# A minibinder against a HIT domain-containing protein

The binder covers a surface of the target, a HIT domain-containing protein, that runs from a short helix near the N-terminus across several loops to histidines on a strand. This surface combines acidic side chains, exposed backbone and a nonpolar patch.

Target sequence: MRSPGCPLCESAGGELVATGAHFRLIRADEAGFPAFYRLVWGDHVAEFSDLAADERQHCMEAVAAAERLVREHLSPDKVNLAALGNQVPHLHWHLIARFRWDSHFPSPVWAAAQRPAPADKLAALQARLPALDQALRQRLAF

Starting binder, 64 residues: QPKKVYTPAQIAEFKKQKKIQTRYLRQQIKESKSSVEKAQLQALLNIALKAKNPREINATGYYQ

All structures and binding outcomes here are computed predictions, not assay measurements.

At the start, the binder's first helix lies along target residues G5 to E15, and its third helix meets the loop around target D29. Its C-terminal tail reaches past target P7 and V88 to H92, H94 and W110. Each step changes the working design, meaning the best so far, and is compared with it.

## Step 1: N58K

Binder N58, in the third helix, hydrogen-bonds to the backbone of target D29. The model suggests that N58K leaves affinity lower than before, so N58 stays. The variant cannot be placed reliably on the target. Lysine may be too long to reproduce the amide's bond, even though its charge suits an acidic loop.

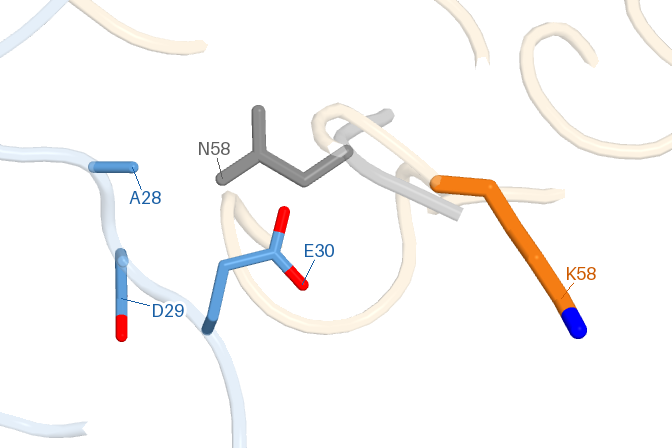
N58K beside target A28, D29 and E30, with the old side chain gray, the new one orange and target residues blue. The close-ups each come from a single predicted structure, whose polar contacts are dashed; the discussion ignores those that don't recur across predictions.

## Step 2: Q64F

The binder's last residue, Q64, rests against target W110 and bonds through its backbone to target G85, H92 and H94. Swapping in Q64F is predicted to give about as good a binder, and it is not kept. Phenylalanine retains the G85 bond and W110 contact and adds packing on target L84 and N86. That may offset the loss of its histidine bonds and some contacts elsewhere.

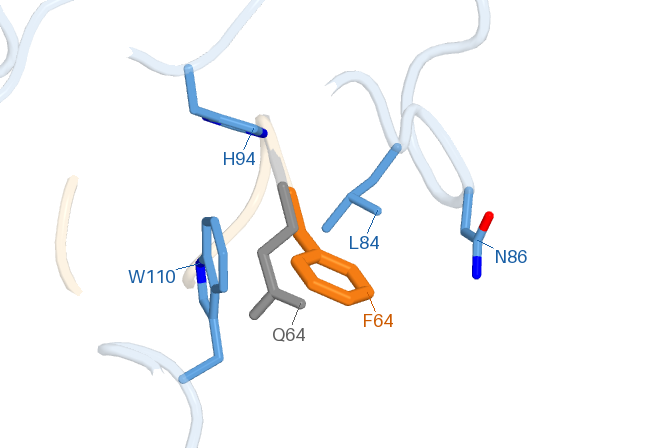
Q64F with target L84, N86, H94 and W110.

## Step 3: L44R

Binder L44, in the second helix, only grazes target Q87. The predicted interaction benefits from L44R, which joins the working design. Arginine also makes little contact with Q87, so local contacts do not explain the gain. Elsewhere, binder E13 gains a bond to the backbone of target G14, and binder N58 settles against target D29.

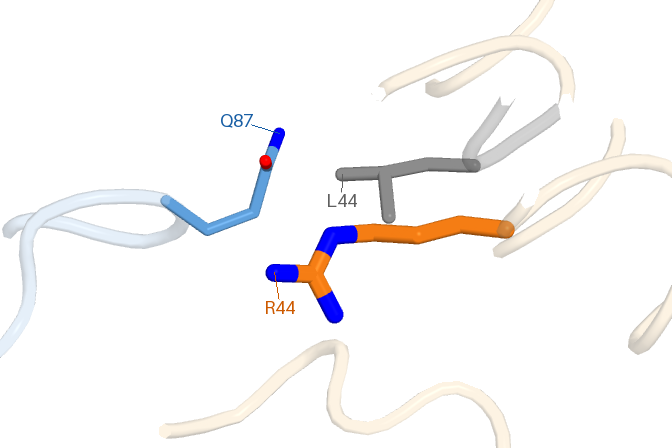
L44R near target Q87.

## Step 4: Y63W

Binder Y63, in the tail, nestles among target P7, L8, G13, R38 and V88, with its backbone bonded to R38 and H92. The model suggests that Y63W leaves affinity far lower, and tyrosine stays. No dependable bound arrangement emerges. The likely reason is that the larger indole does not fit this enclosed site.

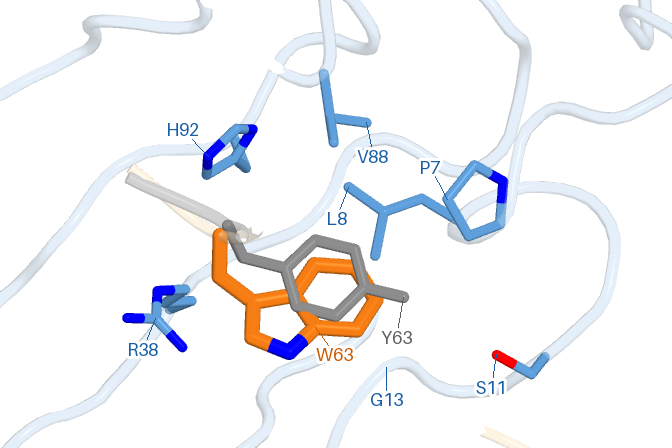
Y63W among target P7, L8, S11, G13, R38, V88 and H92.

## Step 5: R44Y/Y62I

Binder R44 skims target Q87, while binder Y62, in the tail, lies against target P7, Q87 and V88. Swapping in R44Y/Y62I is expected to make a far stronger binder, and both changes carry forward.

Y44 remains at the fringe, and I62 touches only V88. Binder Y24 leaves target G5 to meet Q87 and V88 and bond to the Q87 backbone, while binder Q28 loses its bond to Q87. A smaller residue at 62 may make room for Y24, but neither change can be credited alone.

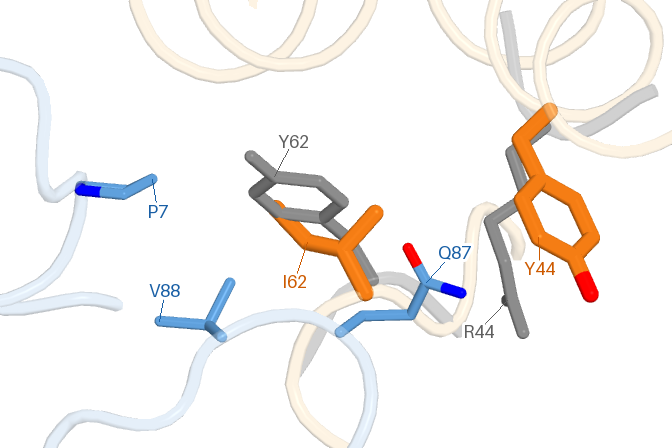
R44Y/Y62I with target P7, Q87 and V88.

## Step 6: Y24L

Binder Y24, in the first helix, now contacts target P7, Q87 and V88 and bonds to the Q87 backbone. The modelled interaction suffers with Y24L, so Y24 stays. Leucine keeps only the P7 contact, although binder Q28 regains its bond to Q87. Leucine's particular shape may suit this spot poorly.

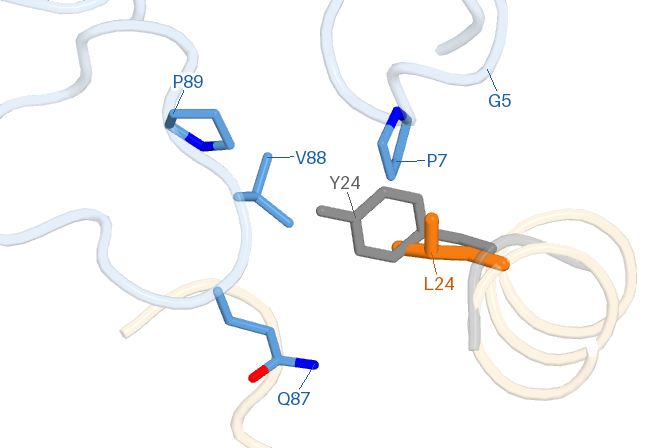
Y24L with target G5, P7, Q87, V88 and P89.

## Step 7: R23E

Binder R23, in the first helix, forms a salt bridge with target E10. The model suggests that R23E leaves affinity about where it was, and R23 remains. Glutamate makes no lasting target contact. The bridge probably contributes little, as is common where water competes for charged groups.

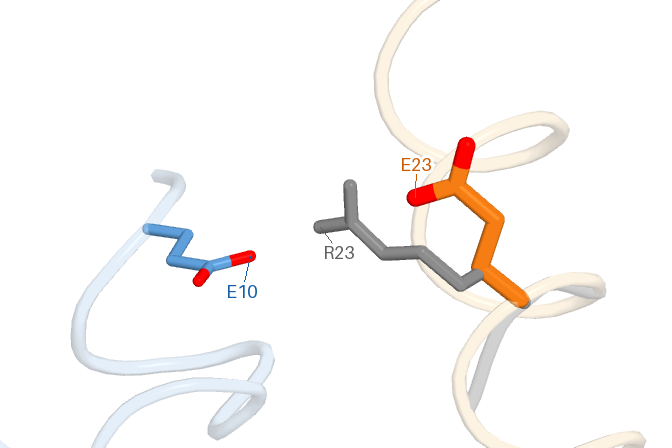
R23E near target E10.

## Step 8: R23N

R23N puts a neutral amide in place of the same partner of target E10. The result is predicted to bind about equally well and is not adopted. Asparagine finds no steady partner, while binder I62 picks up contact with target Q87. Charge at position 23 again appears unimportant.

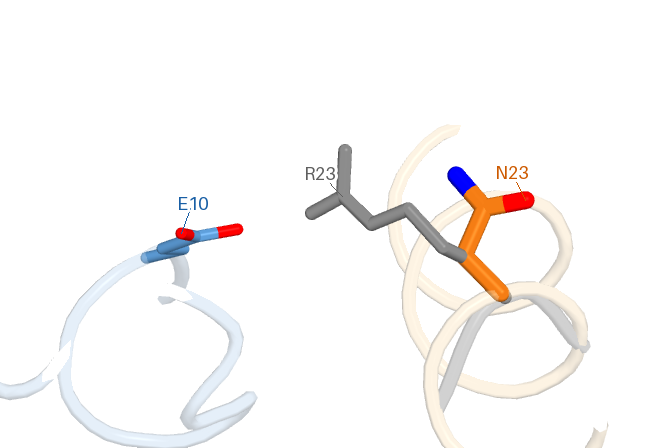
R23N near target E10.

## Step 9: Y24V

Y24V removes the binder ring that spans target P7, Q87 and V88. The computed interaction is essentially unaffected, and the working design keeps Y24. Like leucine, valine touches only P7, so the ring's other contacts seem dispensable. Here binder Q28 bonds to both the side chain and backbone of Q87, and binder R23 bonds to the backbone of target G5. Those backbone bonds, not gained with leucine, may explain the difference.

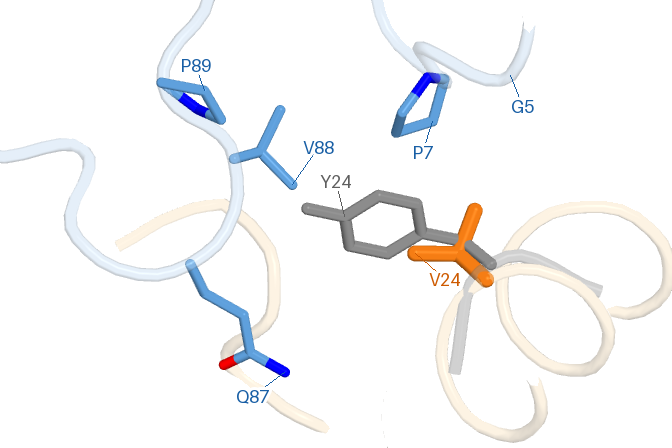
Y24V with target G5, P7, Q87, V88 and P89.

## Step 10: I62Q

Binder I62 sits against target V88. The model suggests that I62Q lowers affinity, so isoleucine stays. Glutamine hydrogen-bonds to target Q87 but leaves V88, and binder Y24 loses its packing on Q87. A polar bond seems a poor substitute for nonpolar contact here.

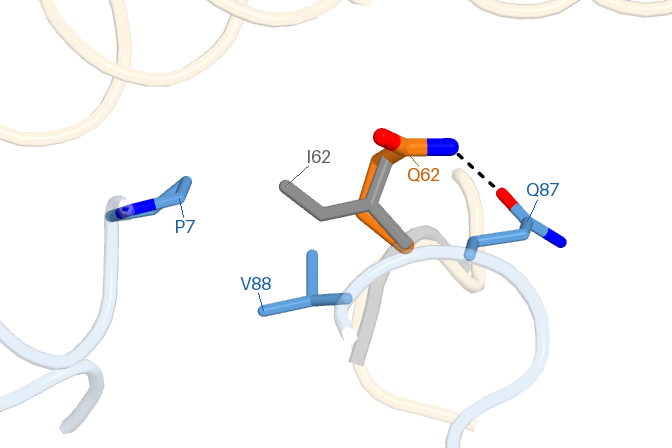
I62Q with target P7, Q87 and V88.

## Step 11: I62E

I62E puts a negative charge in place of the isoleucine touching target V88. The swap is expected to give a much weaker binder and is dropped. Glutamate still reaches V88, but holding a carboxylate against a nonpolar surface is probably costly. In the first helix, binder Q10 and Q17 also lose their bonds to target E15 and S11, respectively.

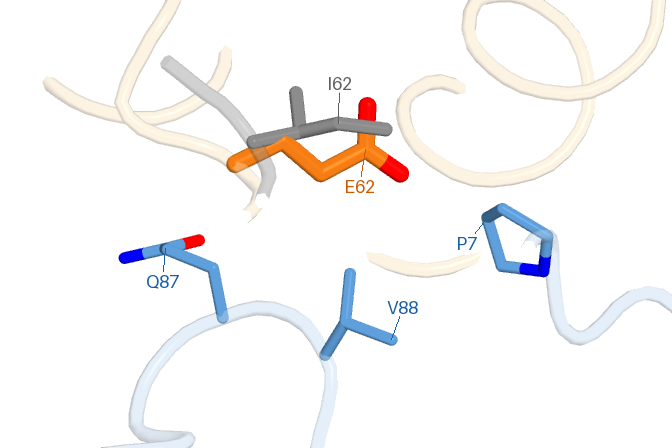
I62E with target P7, Q87 and V88.

## Step 12: Q64S

Binder Q64 leans on target W110 and makes its hydrogen bonds through its backbone. The predicted interaction is about the same with Q64S, and Q64 remains. Serine keeps the backbone bond to target G85 and both touches and hydrogen-bonds to W110. Glutamine, phenylalanine and serine all preserve the G85 bond and W110 contact, which may explain this position's tolerance.

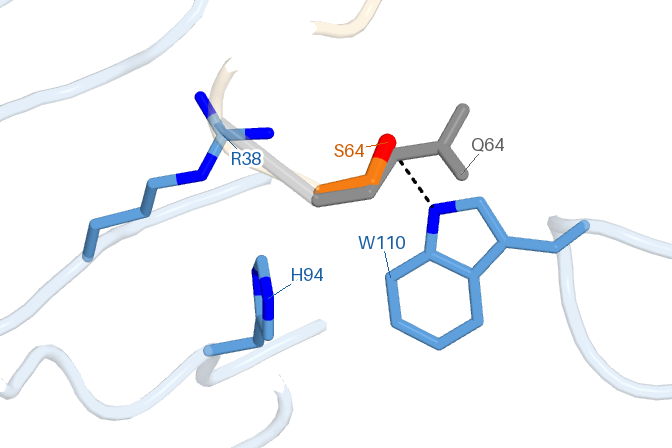
Q64S with target R38, H94 and W110.

## Step 13: R55H

Binder R55, in the third helix, lies against target D29 and A31 and forms a salt bridge with D29. The model suggests that R55H leaves affinity lower, so arginine stays. Histidine retains only A31, and the bonds from binder Y6 to target D29 and binder Q10 to target E15 disappear. Shorter and mostly uncharged, histidine probably cannot hold the acidic loop as arginine does.

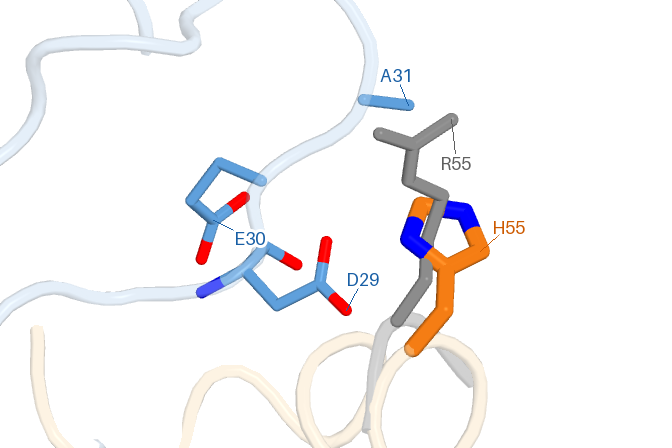
R55H with target D29, E30 and A31.

## Step 14: I20V

Binder I20, in the first helix, contacts target P7, E10 and S11. Swapping in I20V is predicted to make a stronger binder, and it enters the working design. Valine keeps P7 and S11 but releases E10. Binder R55 gains a bond to the backbone of target D29 and contact with E30, and binder I62 takes over packing on target Q87 from Y24. Trimming a carbon may let the whole binder seat more comfortably.

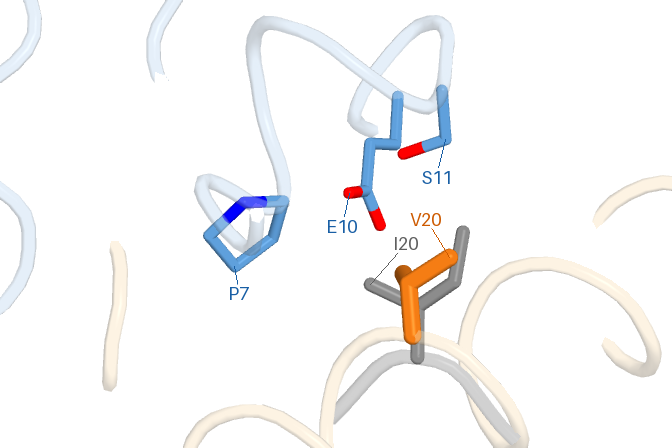
I20V with target P7, E10 and S11.

## Step 15: N58Y

Binder N58 now touches target D29, bonding to its backbone and to target E30. The modelled interaction suffers greatly with N58Y, which is discarded. Tyrosine lies against target G13 and G14 instead and bonds to the G14 backbone, while binder E13 loses its contact there. Like lysine, it is probably too large to take over asparagine's role at the acidic loop.

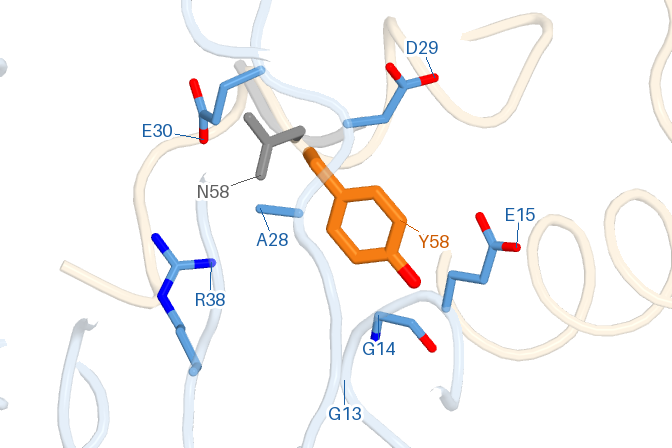
N58Y with target G13, G14, E15, A28, D29, E30 and R38.

## Step 16: Q27K

Binder Q27, in the first helix, just brushes target G5. The model suggests that Q27K leaves affinity roughly unchanged, and Q27 remains. Lysine makes only glancing contact with target P4, so the position is probably too peripheral for this change to matter.

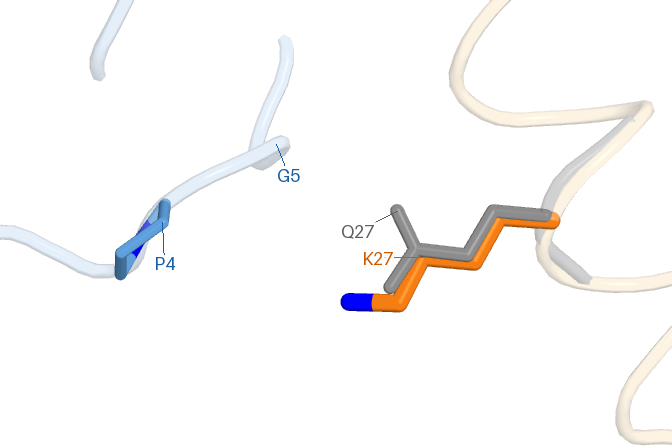
Q27K near target P4 and G5.

## Step 17: I62W

Binder I62 now rests on target Q87 and V88. Swapping in I62W is expected to give a far weaker binder, so isoleucine stays. Tryptophan contacts target P7 and V88, but binder K4 and Y6 lose their links to target D29, and binder Q10 loses its bond to target E15. The bulky ring may lever the binder out of position.

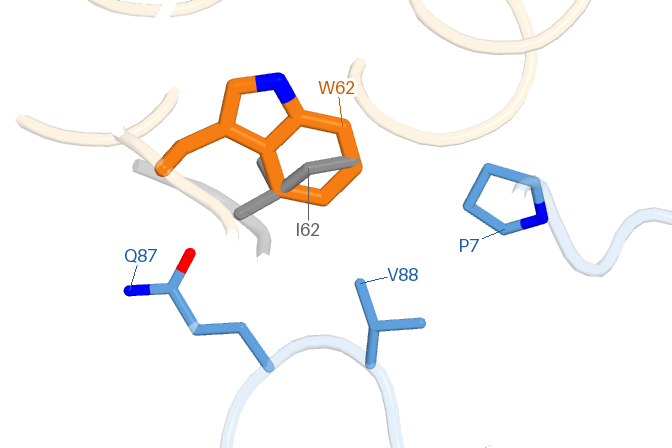
I62W with target P7, Q87 and V88.

## Step 18: V20I/L41F

Binder V20 touches target P7 and S11, while binder L41, in the second helix, scarcely reaches target Q87. The predicted interaction suffers with V20I/L41F, and neither change is kept. I20 contacts target P7 and E10, F41 has no stable target contact, and binder R55 loses its packing on target E30. The decline is consistent with undoing step 14, although the effect of L41F is not isolated.

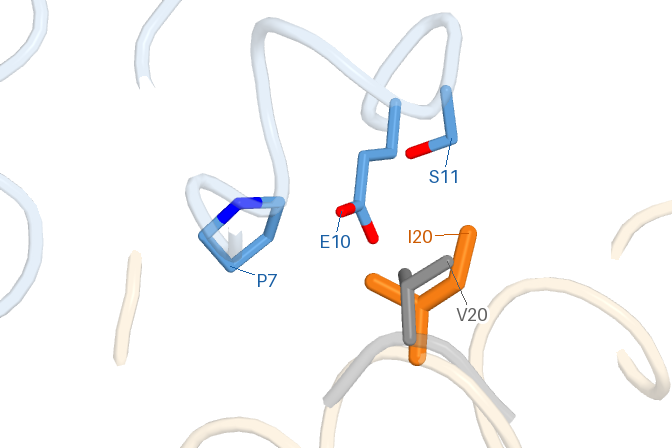
V20I with target P7, E10 and S11.

## The best design

The best design is the one from step 14, which differs from the start by I20V/L44Y/Y62I. It is predicted to bind far better than the start, and its interface is modelled with confidence.

Final sequence: QPKKVYTPAQIAEFKKQKKVQTRYLRQQIKESKSSVEKAQLQAYLNIALKAKNPREINATGIYQ

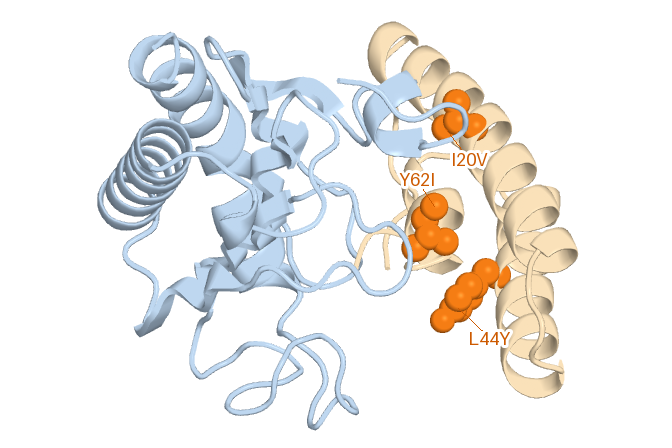
The whole final complex, with the target pale blue, the binder pale orange and the side chains that differ from the start as orange spheres.

## What this target wants from a binder

At the patch around target P7 and V88, the predictions favor close fit over bulk. They prefer tyrosine to tryptophan at binder position 63, and valine to isoleucine at 20. At 62 they favor a compact nonpolar side chain, isoleucine, and disfavor glutamine and especially glutamate and tryptophan.

At the acidic loop of target D29 and E30, they favor arginine at binder position 55 for a salt bridge and asparagine at 58 for short-range hydrogen bonds. Histidine at 55, and lysine or tyrosine at 58, weaken predicted binding. Binder K4, Y6, Q10 and Q17 supply further polar contacts, though none is varied directly.

The predictions tolerate the changes tried at binder positions 23, 27 and 64, and position 24 accepts tyrosine or valine better than leucine. Arginine beats leucine at 44 despite little target contact, while tyrosine's own contribution there is unresolved. Overall, they favor keeping the tail's backbone bonds and avoiding oversized side chains at binder positions 58, 62 and 63.